The site on this target sets a mixed chemical problem. A greasy patch formed by I7, F9, M23, V77 and P87 needs covering, but it sits among positive charges (K67, R70, K80, K84), a lone acid (E72) and a polar loop, G74 to S76, with backbone groups open to hydrogen bonding. A binder has to bury oil, answer charge and satisfy the loop all at once.

The target is an ABM domain-containing protein from an Acidimicrobiales bacterium, and the binder is a nanobody. Both are numbered sequentially along the chains shown, not by an antibody scheme.

Target sequence: MTVTITIAFEAGEGCRDELVDAMIGVIPDTQAFEGCENIRFVESVDQPGSLLLVEDWASIEHYQRYKAWRAESGTSVLSKGLVKGTPETQVFNPLL

Starting nanobody: QVQLQESGGGLVQAGGSLRLSCAASGNITSKWDYGWYRQAPGKEREFVAGIDPRGTHYADSVKGRFTISRDNAKNTVYLQMNSLKPEDTAVYYCAADKGGDFDVYWGQGTQVTVSS

In silico complex, binder last:
Amino acid sequence: MTVTITIAFEAGEGCRDELVDAMIGVIPDTQAFEGCENIRFVESVDQPGSLLLVEDWASIEHYQRYKAWRAESGTSVLSKGLVKGTPETQVFNPLL
Amino acid sequence: QVQLQESGGGLVQAGGSLRLSCAASGNITSKWDYGWYRQAPGKEREFVAGIDPRGTHYADSVKGRFTISRDNAKNTVYLQMNSLKPEDTAVYYCAADKGGDFDVYWGQGTQVTVSS
């Protein structure tokens, strides 16, 4: 069953451009992974540095396999302080 | 499954030193990214120092005074804090990220209070 994943995160002070570049660098691998159907990476109009990934996956199992694979590569986002706090991940069933 | 426990906080005079520890348990590896963050009353949580397989990173405000390190055999990350200032007073949190997929785990925090 198709699922939609959202990840909301806030760039650390002075870190917006570096965070955006880091995410753009890893998204092609995500787009190519089995079961990834769509990715959008967007920024809030009213709050610069407030970022959202929106991903559609063929199933939660496909997403979980992707997460296991991604854990081997790392992004240094947390350890470089590129984000202010905990990114918020949510999982949605599509209604449309 | 992953739990992080900070220790080593306390009250110290300005100019003093403390060493914080973050013991990790559960299914965690040396490839994970770690960070120390801190939050003072009425302020946003801010980055202090981080360590990952590629190196170490420091906020400008602590560079030269704080040192992050890890002991892979003990699954423990350390923050050596020297030349402490009253501005360093905060709750210090350890965080771990499994490969940067934003599956972040946080400890409960340890209080550091630096008196003048």

In the starting model, the binder's F102, in CDR3, covered the greasy patch. Its K31 paired with the target's E72, E44 with K84, and D103 with K67, while D33 and D52 hydrogen-bonded around S76 and S79. Structures and outcomes alike are computed, not measured: each change in binding reflects how favorably a structure prediction model rated that variant's interface. Each variant was built on the best design so far, the baseline, and replaced it only if its prediction was better.

The first variant combined D33Y and G35E in CDR1, I51V in CDR2 and V104A in CDR3. The predicted effect was strongly negative, and the baseline stayed. D33 had bonded to the backbone of the target's S76, and V104 had lain against L78; G35 and I51 made only slight contact. The model could not place the variant reliably, so its new contacts cannot be read. One possible factor is E35, which put bulk near L78 where glycine had none.

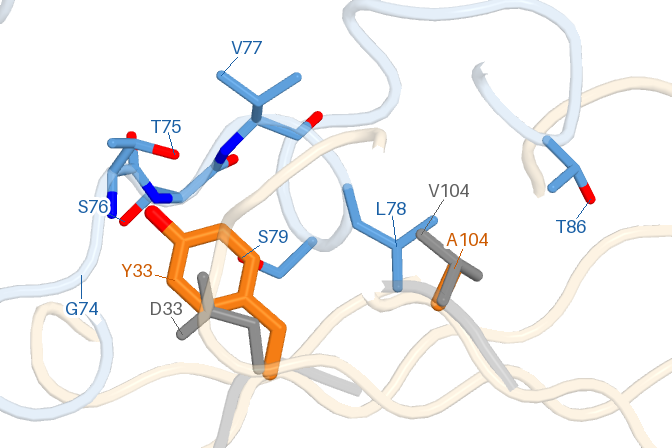
Close-up of D33Y and V104A, laid onto the earlier design's pose, with the old side chains gray, the new ones orange and target residues including S76, L78 and T86 blue. The close-ups each come from a single predicted structure, whose polar contacts are dashed; some don't hold up in repeat predictions, and the text doesn't count them.

Next came D33G in CDR1, G50A in CDR2, and D97S and D101V in CDR3. Predicted affinity was much lower. D33 had held the S76 backbone and D97 had rested on L78, while G50 and D101 sat at the margins, near S79 and near K67 and R70. Again no dependable placement emerged. Glycine has no side chain with which to replace D33's hydrogen bond, which may have contributed, but the four changes cannot be separated.

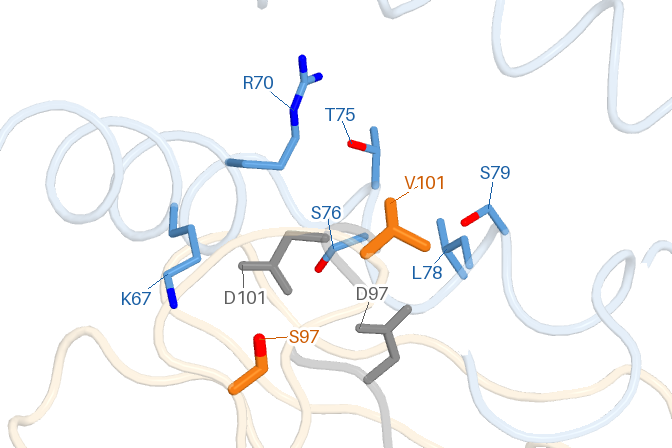
Close-up of D101V and D97S, with the target's K67, R70, S76 and L78 among the residues drawn.

F102E changed one residue, at the center of CDR3. Its predicted effect was negative, though the variant still docked. F102 had covered I7, F9, M23, V77 and P87; E102 gave up that whole patch for a hydrogen bond to the target's Y63. New contacts elsewhere, including one from W106 to L78, did not compensate. The likely reason is that a charged side chain is a poor substitute for an aromatic ring on a greasy surface.

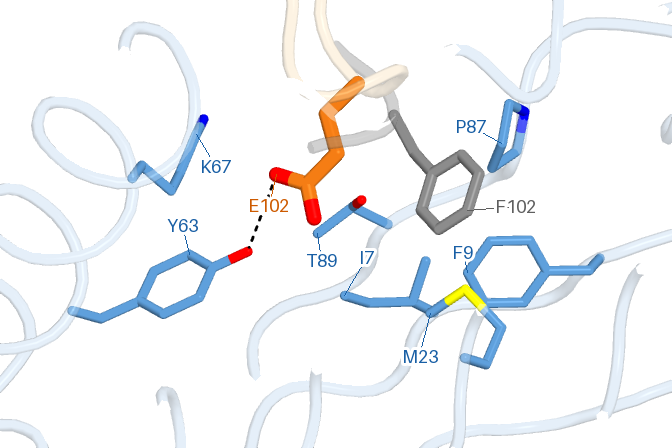
Close-up of F102E, with the target's I7, F9, M23, Y63 and P87 among the residues drawn.

D97E, also in CDR3, lengthened an acid by one carbon. Predicted affinity was higher, and the change was carried forward into a new baseline. D97 had only rested against L78; E97 kept that contact and added a hydrogen bond to L78's backbone. Nearby, D33 switched from the backbone of S76 to its side chain, Y37 gained a bond to the backbone of V83, and D52 lost its bond to S76. The extra reach of glutamate probably helped.

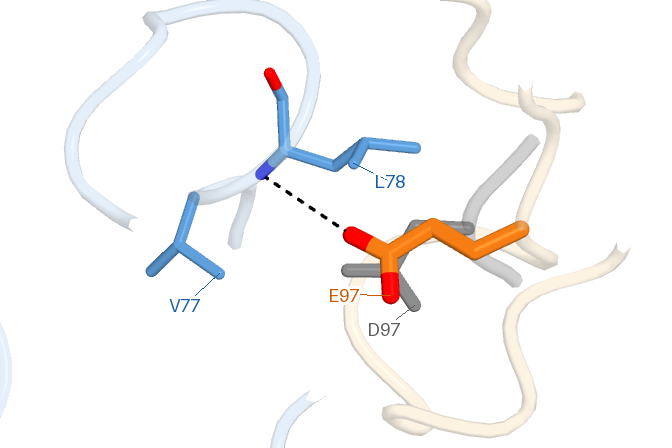
Close-up of D97E beside the target's V77 and L78.

The following variant joined D33T, D52E, G100L and F102Y. The predicted effect was strongly negative. In the baseline, D33 bonded to S76 and D52 to S79, G100 used its own backbone to bond with R70 and T75, and F102 covered the greasy patch. All four positions therefore touched the target, and the model settled on no trustworthy arrangement for their replacements. The contacts do not show which change was responsible.

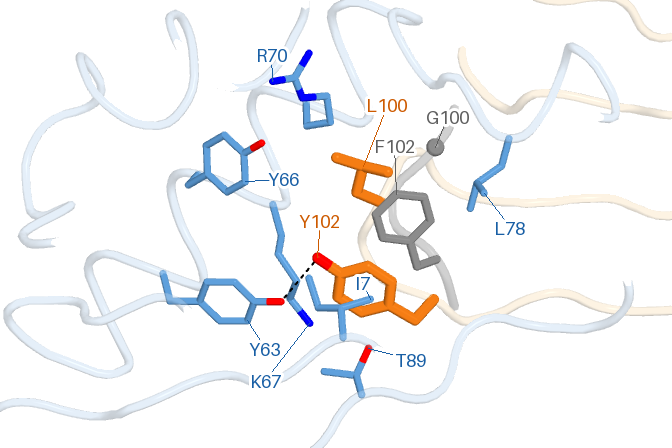
Close-up of F102Y and G100L, with the target's I7, Y63, K67, R70 and L78 among the residues drawn.

Y34D and G35I in CDR1 were then combined with F102I in CDR3. Predicted affinity was far lower. Y34 and G35 had made only light contact, with S79 and L78, whereas F102 was still the main cover for the greasy patch. No reliable pose was found. Isoleucine is greasy but lacks an aromatic ring, and I35 added bulk in place of glycine; either could have hurt.

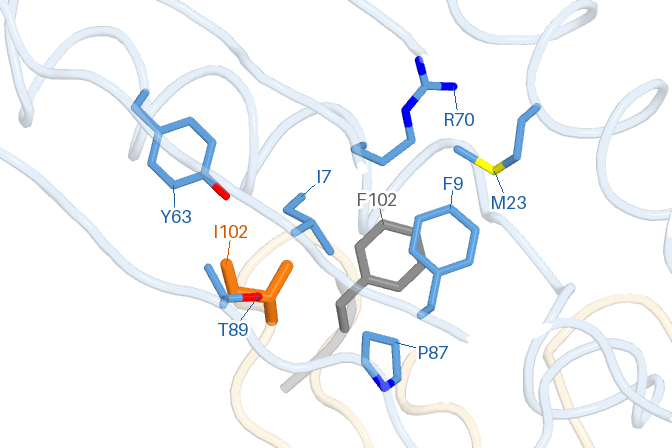
Close-up of F102I, with the target's I7, F9, M23, R70 and P87 among the residues drawn.

Another combination held G35L in CDR1 with A95F, D101W and F102W in CDR3. It, too, had a strongly negative predicted effect. A95 had fitted against L78, D101 had lain near K67, R70 and A71, and F102 had filled its usual place. The modelled complex could not be trusted in detail. Four larger side chains went in together, so crowding is a reasonable inference, though not one that can be pinned on a single position.

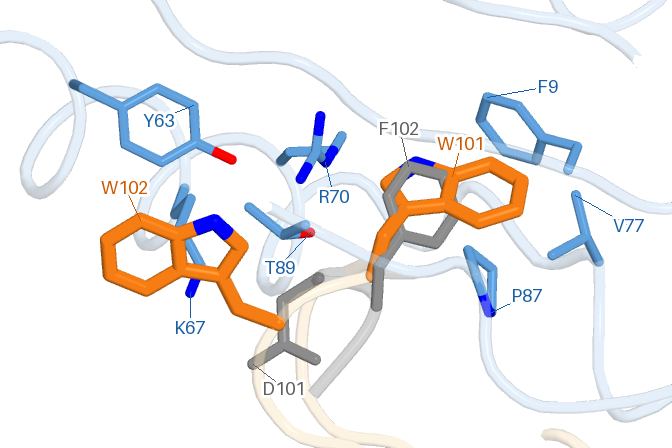
Close-up of F102W and D101W, laid onto the earlier design's pose, with the target's F9, K67, R70 and P87 among the residues drawn.

I51K in CDR2 was tested with G99S and D103S in CDR3. Predicted affinity fell by a large margin, even though the model did return a readable interface. K51 and S99 touched the target about as lightly as the residues they replaced. The clear loss was at 103, where D103 had formed a salt bridge with K67 and S103 made no lasting contact. Loss of that charge pair is the likeliest reason, though the variant does not isolate it.

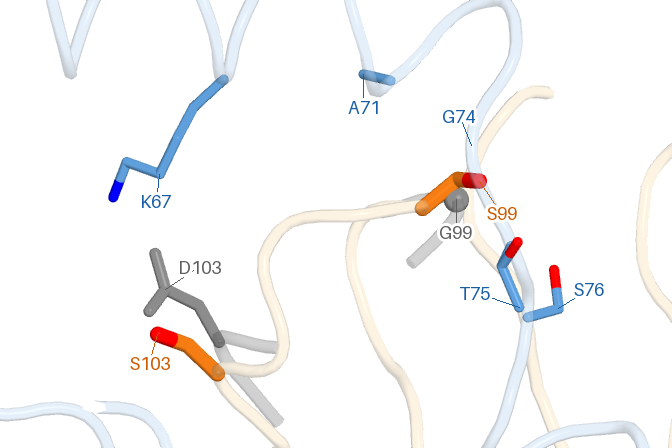
Close-up of G99S and D103S, with the target's K67, A71, G74, T75 and S76.

With G50Y and R54G in CDR2 and F102L in CDR3, the predicted effect was again strongly negative. G50 and R54 had been peripheral, near S79 and near S73 and G74, while F102 covered the patch. No confident complex resulted. Tyrosine's bulk at a glycine position, or leucine's lack of a ring at 102, may have mattered, but the changes came as a set.

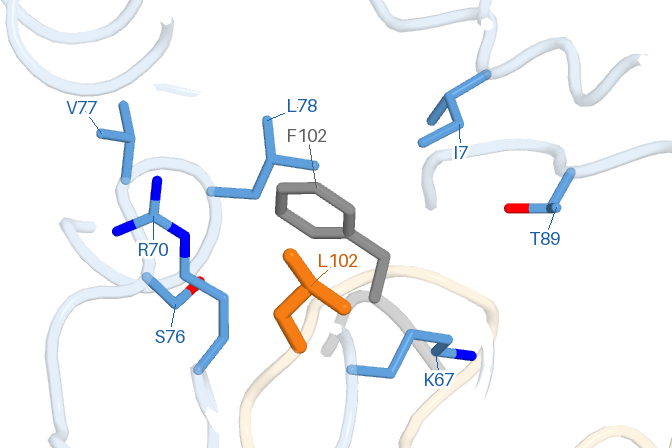
Close-up of F102L, with the target's I7, K67, R70, V77 and L78 among the residues drawn.

P53R and R54D in CDR2 were joined to G100M and V104F in CDR3. Predicted affinity was higher, and all four changes passed into the new baseline. R53 bonded to the backbone of G74, where P53 had made no steady contact. D54 formed a salt bridge with K80. M100 gave up the backbone bonds of G100 but lay over M23, V26, R70, G74 and T75, and F104 spread from L78 and T86 to V77, V83, G85 and P87. The added greasy surface and the new charge pair plausibly worked together; no one change can claim the gain.

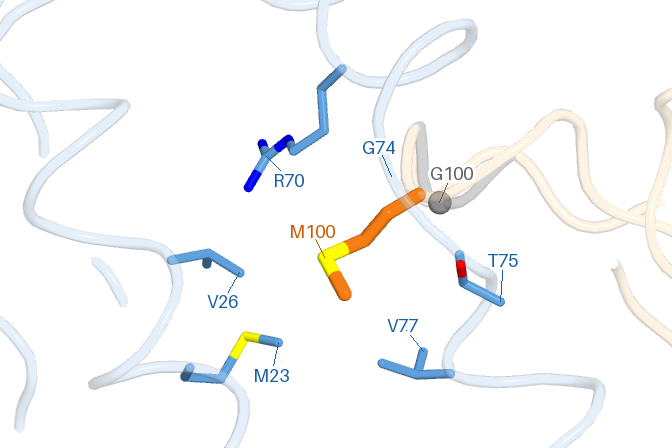
Close-up of G100M, with the target's M23, V26, R70, G74, T75 and V77.

D52F was a single change in CDR2. Its predicted effect was strongly negative. D52 had bonded to S79, paired with K80 and touched T75; F52 kept only nonpolar contact with S79 and K80. The neighboring D54 also lost its salt bridge with K80, and R53 its bond to G74, despite new backbone bonds from E97. A ring cannot replace an acid's charge beside a lysine, which probably accounts for much of the drop.

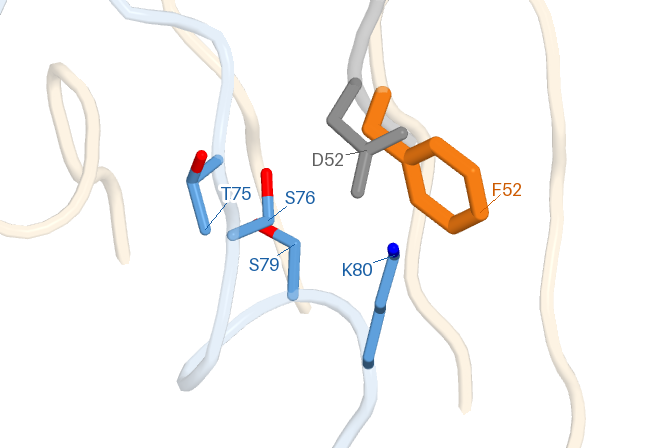
Close-up of D52F, with the target's T75, S76, S79 and K80.

The next variant carried D54E in CDR2 with A96W and E97T in CDR3. Predicted affinity was lower. E54 kept the pairing with K80 and added a bond to T75, and W96 touched L78 as lightly as A96 had. T97, however, kept contact with L78 while losing E97's hydrogen bond to S76. Salt bridges from D52 to K80 and from K98 to E72 also disappeared. The loss of polar and charged contacts fits the result, without assigning it to one change.

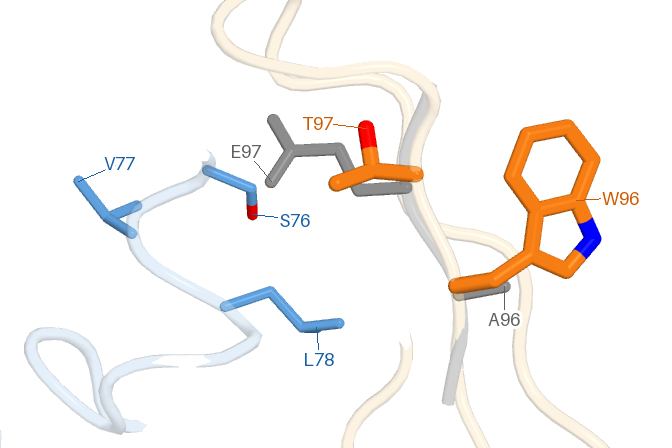
Close-up of E97T and A96W, with the target's S76, V77 and L78.

E97N, D101Q and F102Y, all in CDR3, were changed together. The predicted effect was essentially neutral, so the baseline remained. N97 lost the bond to S76 but stayed against L78. Y102 turned to Y63, K67 and R70, bonding to Y63, while Q101 moved over I7, F9 and P87. The greasy patch thus kept partial cover from a different residue, perhaps enough to offset the losses.

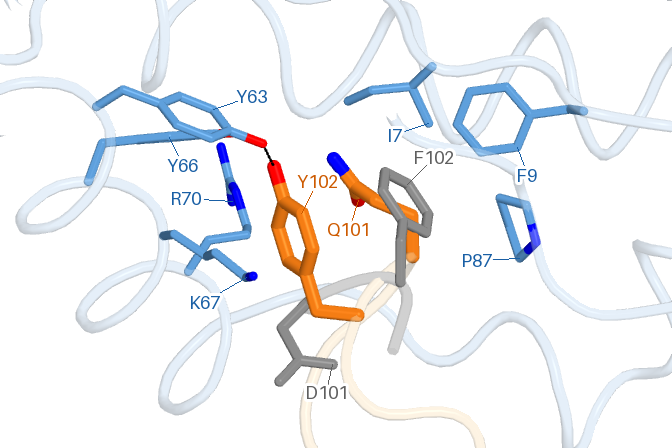
Close-up of F102Y and D101Q, with the target's I7, F9, Y63, K67, R70 and P87 among the residues drawn.

D101T on its own left predicted affinity about level, and it was not carried forward. Both D101 and T101 lay against K67 and A71. Around them, some contacts were exchanged: D54 gained a bond to T75, while R53 lost its bond to G74 and M100 its contact with M23. The acid at 101 had no salt bridge to lose, which may be why neutral threonine was tolerated.

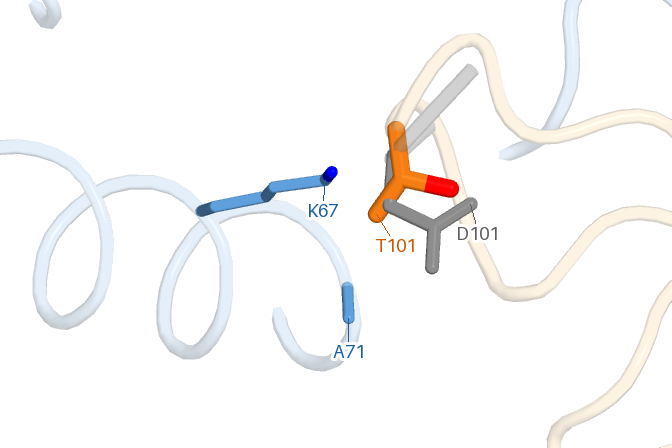
Close-up of D101T beside the target's K67 and A71.

Y34F, in CDR1, also made no clear difference to the prediction, and the baseline was kept. Y34 and F34 alike only grazed L78 and S79. E97 gained a bond to the backbone of V77 as M100 lost contact with T75. The hydroxyl removed from Y34 had made no hydrogen bond to the target, consistent with the small effect.

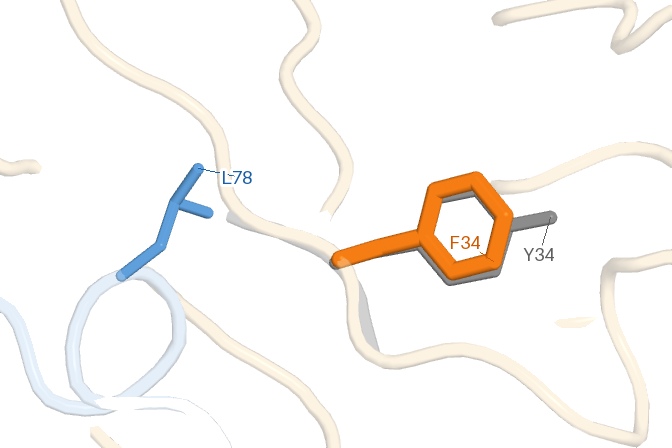
Close-up of Y34F beside the target's L78.

W32Y in CDR1, H57L in CDR2 and D101T in CDR3 were then brought together. The predicted effect was positive, and the trio became the new baseline. Neither W32 nor Y32 held steady contact with the target, L57 covered K80 as H57 had, and T101 stayed on K67 and A71. E97 gained bonds to the backbones of V77 and L78, though M100 lost contact with M23 and R70's side of the surface. Since D101T alone had been neutral, the gain probably needed W32Y, H57L or the combination; the contacts do not say which.

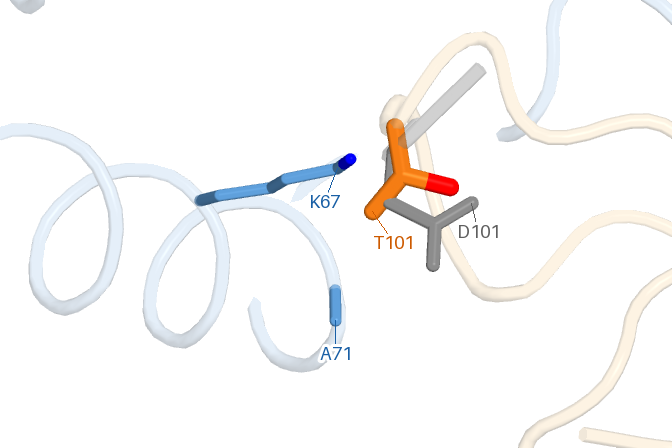
Close-up of D101T, with the target's K67 and A71.

That last variant was the best overall, with predicted affinity far higher than the starting nanobody's. It carried W32Y, P53R, R54D, H57L, D97E, G100M, D101T and V104F.

Final nanobody: QVQLQESGGGLVQAGGSLRLSCAASGNITSKYDYGWYRQAPGKEREFVAGIDRDGTLYADSVKGRFTISRDNAKNTVYLQMNSLKPEDTAVYYCAAEKGMTFDFYWGQGTQVTVSS

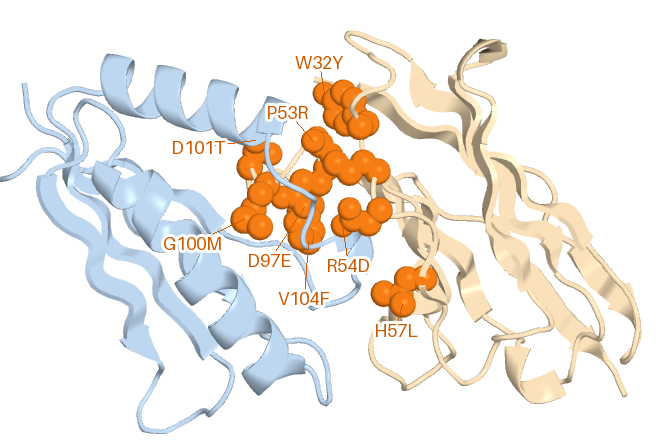
The whole final complex, with the target pale blue, the binder pale orange and the side chains that differ from the start shown as orange spheres.

For this target, the predictions favor an aromatic side chain at 102 over the greasy patch. Glutamate alone was worse there; tyrosine held level when Q101 changed with it, but failed in another set, and isoleucine, leucine and tryptophan appeared only in failed combinations. M100 and F104 extend the greasy cover, though they arrived together, and leucine at 100 failed in different company.

Around that core, the predictions favor charges that answer the target's own: acids at 52 and 54 facing K80, D103 facing K67, E44 facing K84, and K31 and K98 facing E72. The case is firmest at 52, where phenylalanine alone was strongly unfavorable. At 97, glutamate improved on aspartate by itself, reaching the polar loop while resting on L78. D33 also serves that loop, but its replacements were tested only in groups.

Positions 34 and 101 look more forgiving, at least for Y34F and D101T. The changes to avoid are a charge in the greasy center and the loss of the acid at 52. Bulk at glycines 35 and 50 deserves caution too, although those changes never stood alone.